Target, a clan AA aspartic protease from the Bacteroidota/Chlorobiota group: MGLIGRVTADREARIPLRVRLGEGTERDVDAVIDTGFNGVLGLPTRLIEELGFARVGRERMLLANGEFHFARIYRAIVDLEDRACSVRAVEAGEPLAGMGLLWEHELCIQCIDGGQVDLERLS
Starting binder, a nanobody (VHH) numbered sequentially along the chain: QVQLQESGGGLVQAGGSLRLSCAASGSLSGMRALTWYRQAPGKQREWVATMLLYGITNYASSVEGRFTLSRDNAKNTVYLQMNSLKPEDTAVYYCNLIKKKTKYWGQGTQVTVSS

Predicted complex (target, then binder):
Amino acid sequence: MGLIGRVTADREARIPLRVRLGEGTERDVDAVIDTGFNGVLGLPTRLIEELGFARVGRERMLLANGEFHFARIYRAIVDLEDRACSVRAVEAGEPLAGMGLLWEHELCIQCIDGGQVDLERLS
Amino acid sequence: QVQLQESGGGLVQAGGSLRLSCAASGSLSGMRALTWYRQAPGKQREWVATMLLYGITNYASSVEGRFTLSRDNAKNTVYLQMNSLKPEDTAVYYCNLIKKKTKYWGQGTQVTVSS
């Protein structure tokens, strides 16, 4: 049992995720799979502010120019394969699904416009 | 087992509209994806549009802005509204449902767009 997504014309592999703070407030996002991101989830600042996600810390990140910057860390709940998972989210320019979310899954991507993305749990 | 029945195809003049239906014999609960493909004679099957979880939709660039997916859960049906039809839209249209890990195919419905 897994997730199905699609490759866009912009050459991004995307999967649908439901993200929420608690039981009442949720958003559905079409998240970009980013295997170069070793965290779990990235969320846009606008979404964080609209839903009021709780800040739970900060983490130092190495930028491409070699400088460090602090990223705010938030707690979010992601619905994944019929389970609600409490995860750490970072601020990002768009919704991201990182290796932390993909962990213990097989990811198959048909790398063409409209290609299918399959995310299947390894058990 | 889920059975899919496409309907709504037919002959239409260029610029016209049709609405295709993909009706499932059971609940769409647990649907991972419902996709429309089309195949014209002598051509390979072409992806048209997909409805994913949470109602997220994606469209091929050739149909974006003209075709729209929608869903009626009470009727276990997904619709493809096709507007501003062109002769190059002529094809047999197939729906494909992925529910859990199982794929189901309909038999197809012919769409013919005359110039």

Nothing here has been made or tested in a laboratory: the structures are modelled, and every effect on binding is a prediction.

## Ile56 to valine, Ile98 to tryptophan

Take two changes to the starting binder, our first parent: valine in place of Ile56 in the second loop, and tryptophan in place of Ile98 in the third. What is their impact on binding strength?

Result: Predicted binding strength decreases by a large margin, so the parent stays. In the parent, Ile56 packs against the target's Pro16 and Asp30, and Ile98 against its Ile4. The new design has no reliable modelled placement for either residue. One side chain shrinks and the other grows bulky, so a poorer fit is a plausible reason, though the pair can't be separated.

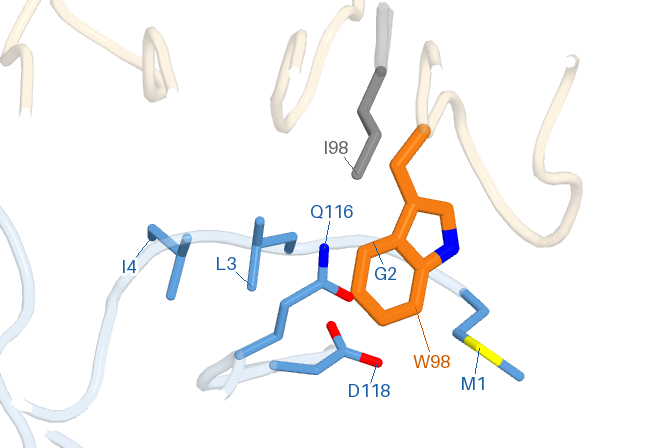
Tryptophan in place of Ile98, with the old side chain gray, the new one orange and target residues, including Met1, Ile4 and Gln116, blue. Throughout, dashed lines are the polar contacts of just the one model drawn; the text counts only contacts that most of the models share.

## Ala33 to arginine, Ile56 to phenylalanine

Before we order arginine in place of Ala33, in the first loop, together with phenylalanine in place of Ile56, tell me: do they hurt binding to the target?

Result: Yes, binding is predicted to suffer badly, and the parent is kept. Ala33 is a small side chain resting on target Ile4, while Ile56 again covers Pro16 and Asp30. Neither replacement settles into a trustworthy modelled contact. Arginine is long and charged, probably a poor match for a greasy isoleucine, but the phenylalanine may share the blame.

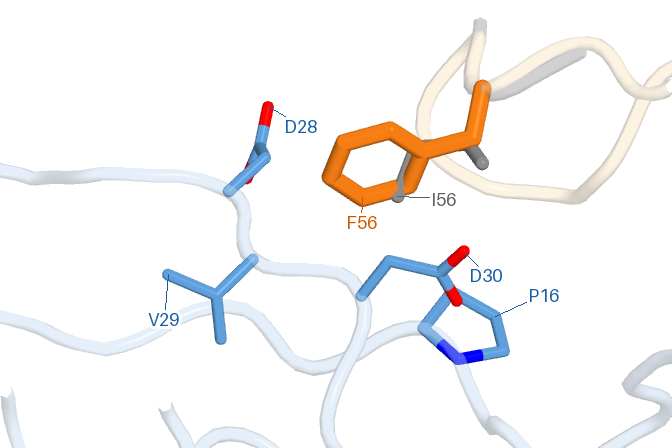
Phenylalanine in place of Ile56, laid onto the parent's pose, near target Pro16, Asp28, Val29 and Asp30.

## Leu53 to isoleucine, Ile98 to alanine

Would isoleucine in place of Leu53, in the second loop, plus alanine in place of Ile98 hurt how this binder sticks to the target?

Result: Yes, the pair is predicted to hurt, plainly rather than drastically, so we return to the parent. There, Leu53 lies against target Pro16 and Ile98 against target Ile4. Neither contact can be modelled with confidence afterwards. Alanine offers much less greasy surface than isoleucine, which may explain part of the loss.

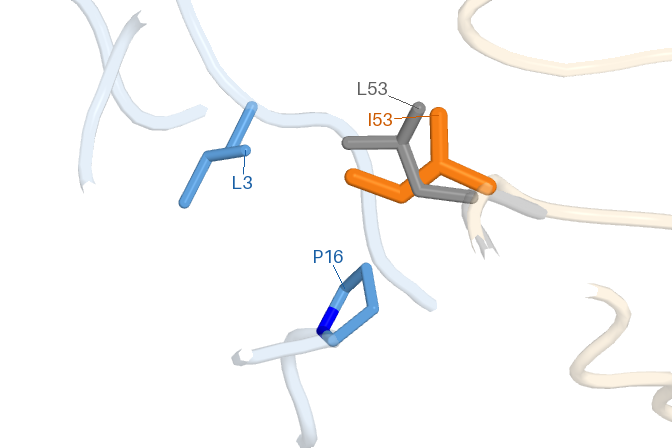
Isoleucine in place of Leu53, near target Leu3 and Pro16.

## Leu52 to isoleucine, Tyr54 to phenylalanine

Now two gentle-looking changes in the second loop: isoleucine in place of Leu52 and phenylalanine in place of Tyr54. Do they improve complementarity at the interface with the target?

Result: No, predicted binding worsens greatly, and the parent remains. Leu52 packs on the target's Ile4, Gly5 and Pro16. Tyr54 spans Pro16, Leu17, Arg18 and Asp28, a patch both greasy and charged. Phenylalanine keeps the ring but loses the polar hydroxyl, which may matter beside those charges. Without a reliable pose for the new design, that stays a guess.

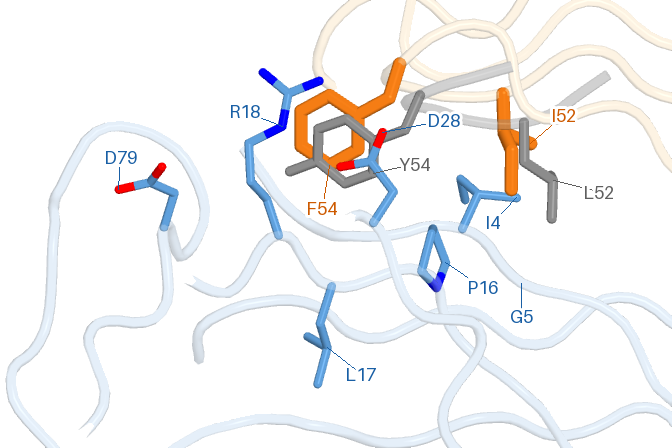
Phenylalanine in place of Tyr54 and isoleucine in place of Leu52, near target Ile4, Pro16, Leu17, Arg18 and Asp28.

## Arg32 to leucine, Tyr54 to methionine

What affinity change do we expect from leucine in place of Arg32, in the first loop, with methionine in place of Tyr54?

Result: A large decrease is predicted, so the parent holds its place. Arg32 packs on target Met1 and Ile4, and its side chain hydrogen-bonds to the backbone of target Gly2. Leucine can stay greasy there but cannot make that hydrogen bond, a likely cost. Methionine also removes the ring from Tyr54's patch, and the model places neither newcomer confidently.

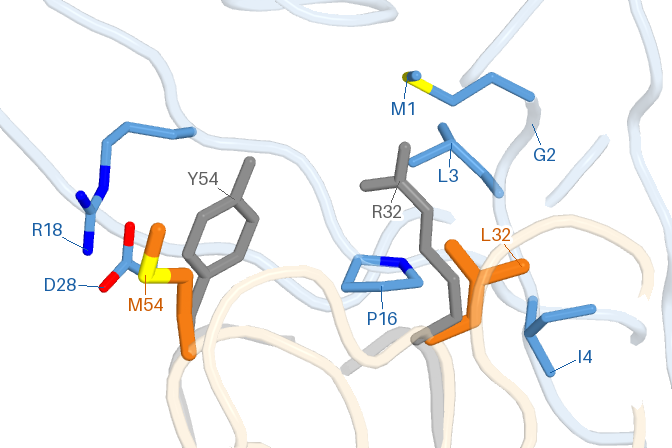
Methionine in place of Tyr54 and leucine in place of Arg32, laid onto the parent's pose, near target Met1, Gly2, Ile4, Pro16, Arg18 and Asp28.

## Thr35 to lysine, Lys101 to methionine

Consider lysine in place of Thr35, at the first loop, and methionine in place of Lys101, in the third. What is their impact on binding strength?

Result: Predicted binding strength drops sharply, and the parent goes forward unchanged. Thr35 hydrogen-bonds to target Arg6, while Lys101 packs on Met1 and forms a salt bridge with target Glu120. The changes put a positive charge near an arginine and remove one from beside a glutamate. Unfavorable charge pairing is therefore a reasonable inference, even without a dependable pose.

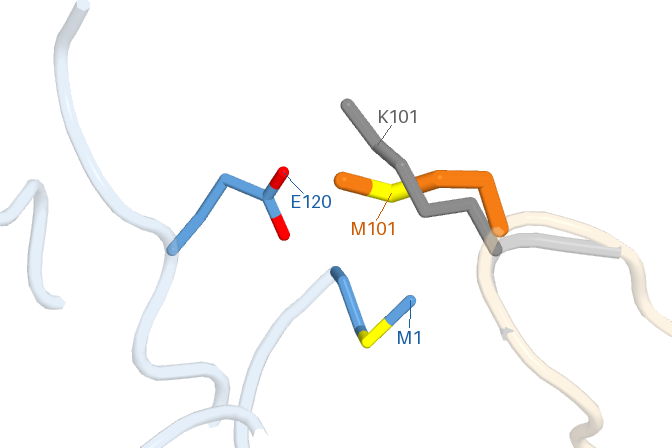
Methionine in place of Lys101, laid onto the parent's pose, near target Met1 and Glu120.

## Tyr54 to aspartate, Ile56 to tyrosine

Before we order aspartate in place of Tyr54 and tyrosine in place of Ile56, does this second-loop pair hurt binding to the target?

Result: Yes, binding is predicted to suffer heavily, and we keep the parent. Tyr54's contacts with Pro16, Leu17, Arg18 and Asp28, and Ile56's with Pro16 and Asp30, have no confident counterpart in the new model. Aspartate is small and acidic, so it gives up the ring's broad surface, probably to the design's cost. Tyrosine's own share is unknown.

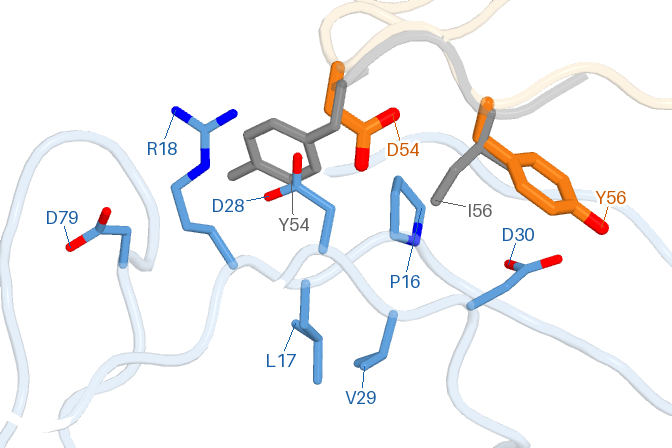
Aspartate in place of Tyr54 and tyrosine in place of Ile56, laid onto the parent's pose, near target Pro16, Leu17, Arg18, Asp28 and Asp30.

## Leu53 to proline, Ile98 to valine

Would proline in place of Leu53, with valine in place of Ile98, hurt how the binder holds the target?

Result: Yes, it's predicted to hurt, and by a lot, so the parent stands. Leu53 covers target Pro16 and Ile98 covers target Ile4, but neither replacement has a secure modelled position. Proline is rigid and may disturb the loop. Valine is only slightly smaller than isoleucine, yet nothing here clears it of blame.

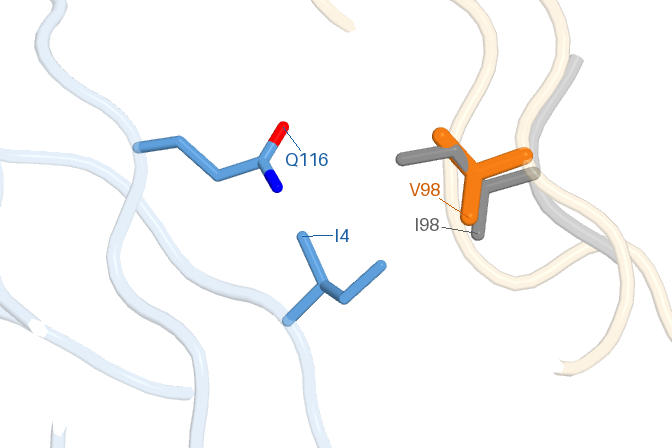
Valine in place of Ile98, near target Ile4 and Gln116.

## Arg32 to lysine, Asn58 to histidine

Here are lysine in place of Arg32, in the first loop, and histidine in place of Asn58, in the second. Do they improve complementarity at the interface with the target?

Result: Yes, predicted binding improves greatly, and this design becomes the new parent. Lys32 keeps a positive charge and packs on target Gly2 and Ile4. Asn58 touches only Arg6, whereas His58 packs on Arg6 and Arg14 and hydrogen-bonds to Asp30. Binder residues Ile98 and Lys103 also gain packing on target Met1. The wider reach of histidine probably helps, but the two changes are not tested apart.

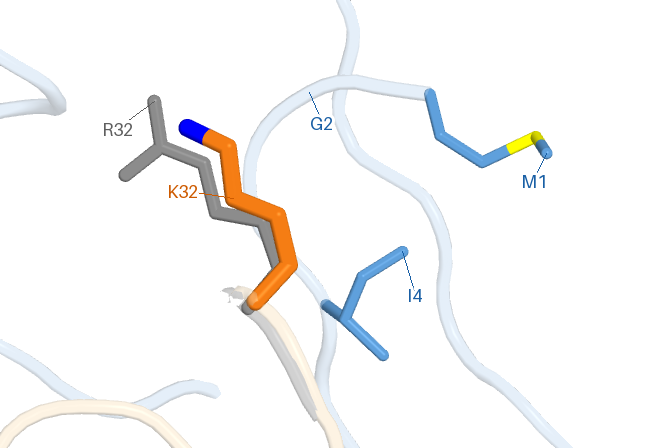
Lysine in place of Arg32, near target Met1, Gly2 and Ile4.

## Tyr54 to serine, His58 to serine

What affinity change do we expect when serine takes the place of both Tyr54 and His58 in the new parent?

Result: A large decrease is predicted, so the parent is retained. Tyr54 brings its contacts with Pro16, Leu17, Arg18 and Asp28, and His58 brings packing on two target arginines plus the hydrogen bond to Asp30. Serine is polar but small, so it likely cannot cover the same surface. The modelled pose is too uncertain to show what remains.

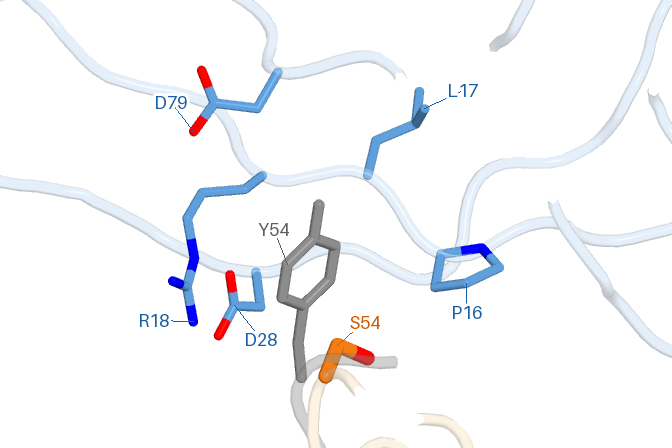
Serine in place of Tyr54, laid onto the parent's pose, near target Pro16, Leu17, Arg18, Asp28 and Asp79.

## Lys100 to glycine, Thr102 to serine

Move to the third loop, with glycine in place of Lys100 and serine in place of Thr102. What is their impact on binding strength?

Result: Predicted binding strength increases, a plain gain, and this design is the parent from here on. Yet Lys100 only grazes target Met1, and Gly100 does the same. Residue 102 has no lasting contact with the target before or after. The contacts do not explain the gain.

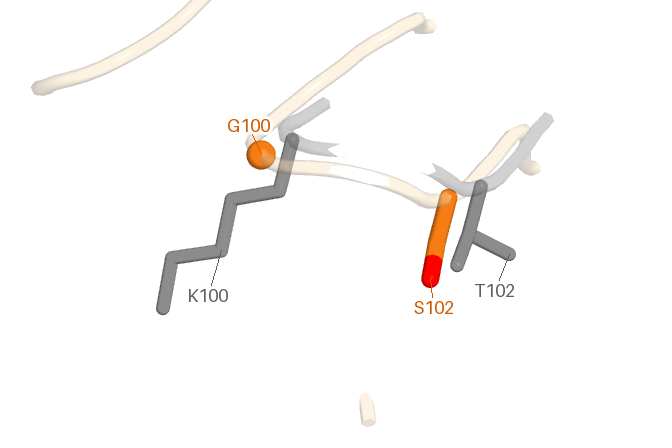
Glycine in place of Lys100 and serine in place of Thr102, with no target residue close enough to be drawn.

## Leu53 to phenylalanine, Ile98 to valine

Before we order phenylalanine in place of Leu53 and valine in place of Ile98, do they hurt binding to the target?

Result: Yes, binding is predicted to suffer badly, and the parent is unchanged. Leu53 sits on target Pro16, and Ile98 now packs on both Met1 and Ile4. No trustworthy contacts replace them. Phenylalanine is greasy too, so greasiness alone does not seem enough; size or shape may count.

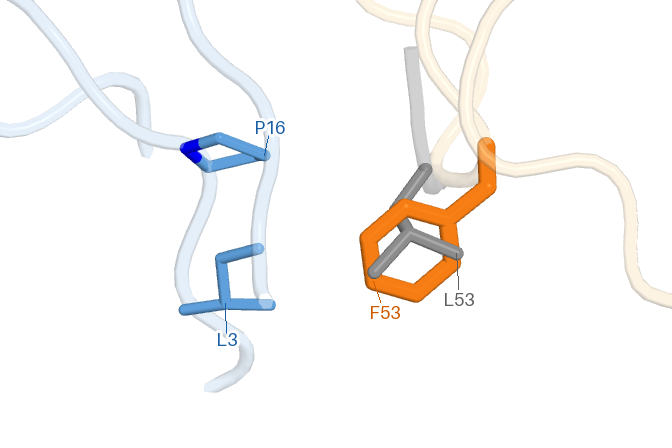
Phenylalanine in place of Leu53, near target Leu3 and Pro16.

## Leu52 to aspartate, Tyr54 to methionine

Would aspartate in place of Leu52, alongside methionine in place of Tyr54, hurt how this binder sticks to the target?

Result: Yes, it's predicted to hurt severely, so the parent carries on. Leu52 packs on target Ile4, Gly5 and Pro16, a largely nonpolar spot where a charged aspartate is probably unwelcome. Methionine again replaces the ring over Pro16, Leu17, Arg18 and Asp28. Neither side chain is placed with confidence.

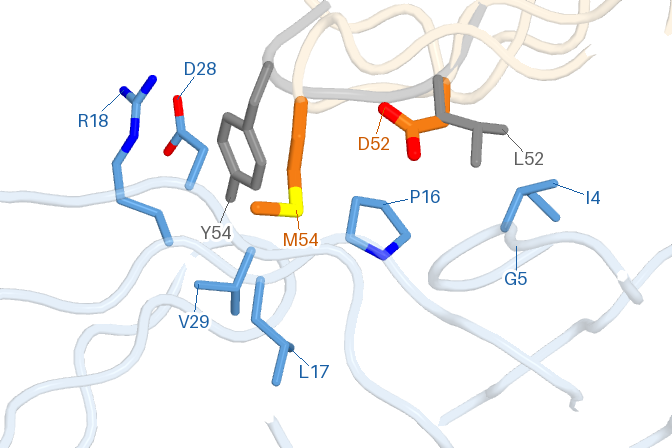
Methionine in place of Tyr54 and aspartate in place of Leu52, laid onto the parent's pose, near target Ile4, Gly5, Pro16, Leu17, Arg18 and Asp28.

## Thr35 to isoleucine, Gly100 to arginine

Try isoleucine in place of Thr35, and arginine in place of Gly100. Do they improve complementarity at the interface with the target?

Result: No, predicted binding worsens greatly, and the parent keeps its glycine and threonine. Thr35's hydrogen bond to target Arg6 gives way to a light touch on Arg6 and Gln116, as expected when a nonpolar side chain replaces a polar one. Arg100 finds no steady contact. Elsewhere, Lys32 loses its hydrogen bond to the backbone of target Met1, and Ile98 no longer packs on Ile4.

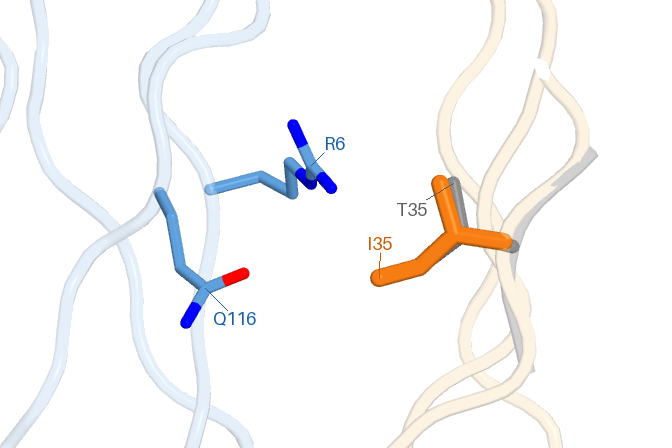
Isoleucine in place of Thr35, near target Arg6 and Gln116.

## Ala33 to serine, Lys103 to glutamate

What affinity change do we expect from serine in place of Ala33, in the first loop, and glutamate in place of Lys103, in the third?

Result: An increase is predicted, a plain one, and the design becomes the parent. Ser33 still packs on target Ile4, and Glu103 still packs on Met1, so the direct contacts hardly change. The model adds a hydrogen bond from framework Tyr37 to target Arg6, which may contribute. Which change matters more is unresolved.

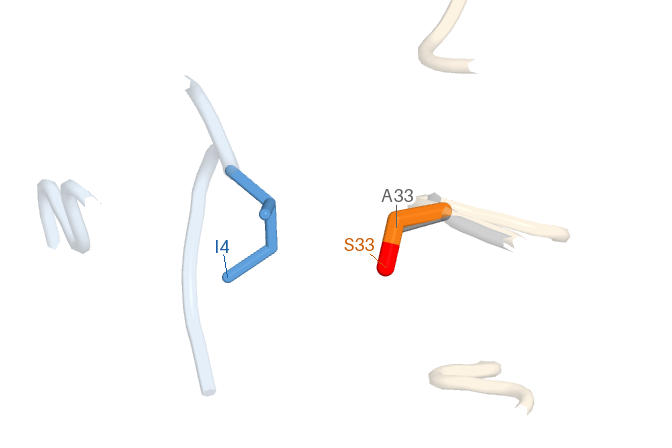
Serine in place of Ala33, near target Ile4.

## Tyr54 to serine, His58 to tryptophan

One more pair, serine in place of Tyr54 and tryptophan in place of His58: what is their impact on binding strength?

Result: Predicted binding strength decreases by a large margin, and the parent is kept. His58 packs on target Arg6 and Arg14 and hydrogen-bonds to Asp30, while Tyr54 covers its usual patch. Tryptophan is bulkier than histidine and may fit poorly, but the loss of the tyrosine could equally be responsible. The new pose is not reliable enough to decide.

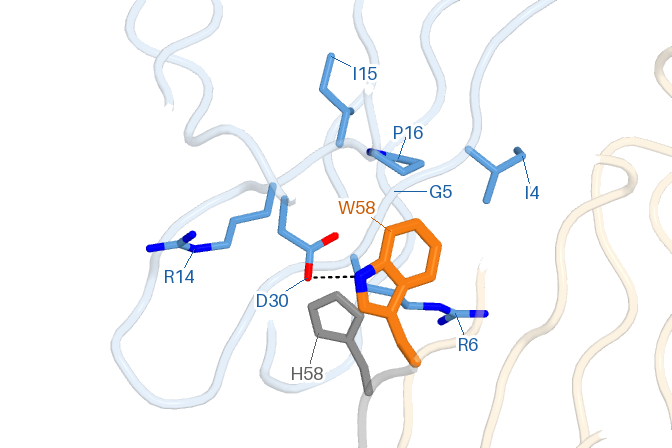
Tryptophan in place of His58, near target Arg6, Arg14, Pro16 and Asp30.

## The best design

The overall best is the parent that leaves the last question unchanged. It carries Lys32, Ser33, His58, Gly100, Ser102 and Glu103, and is predicted to bind far better than the start.

Final binder: QVQLQESGGGLVQAGGSLRLSCAASGSLSGMKSLTWYRQAPGKQREWVATMLLYGITHYASSVEGRFTLSRDNAKNTVYLQMNSLKPEDTAVYYCNLIKGKSEYWGQGTQVTVSS

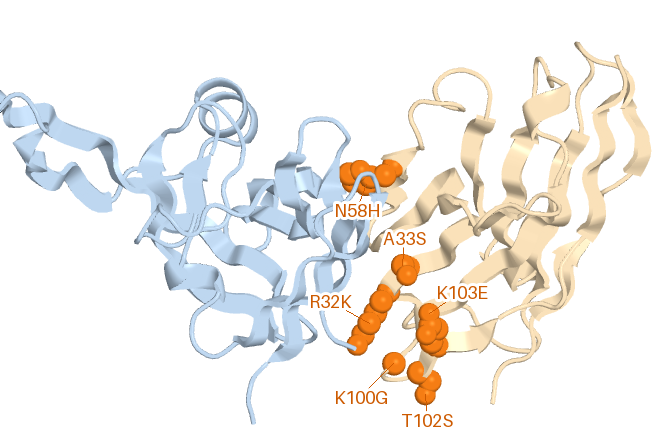
The whole final complex, with the target pale blue, the binder pale orange and the side chains that differ from the start shown as orange spheres.

## What this target wants from a binder

The predictions favor a greasy second loop against target Ile4, Gly5 and Pro16. Keep Leu52, Leu53 and Ile56: every replacement tried there loses, though always with a partner change. Keep Tyr54 above all, since phenylalanine, methionine, aspartate and serine all appear in losing pairs. Its ring and hydroxyl together may suit the mixed patch of Pro16, Leu17, Arg18 and Asp28.

At position 58, favor histidine, which reaches Arg6, Arg14 and Asp30; serine and tryptophan both sit in losing pairs. At 35, keep a small polar threonine facing Arg6, and avoid lysine or isoleucine. At 32, favor a positive side chain near Met1, Gly2 and Ile4; leucine fares badly in its pair. At 33, stay small: serine is tolerated, while arginine appears in a large loss.

In the third loop, keep Ile98 against Met1 and Ile4, as tryptophan, alanine and valine all accompany losses. Glycine at 100 and glutamate at 103 belong to winning pairs, but their separate worth is unknown. Lys101 is less clear: replacing it accompanies a loss, yet its salt bridge is not part of the final modelled interface.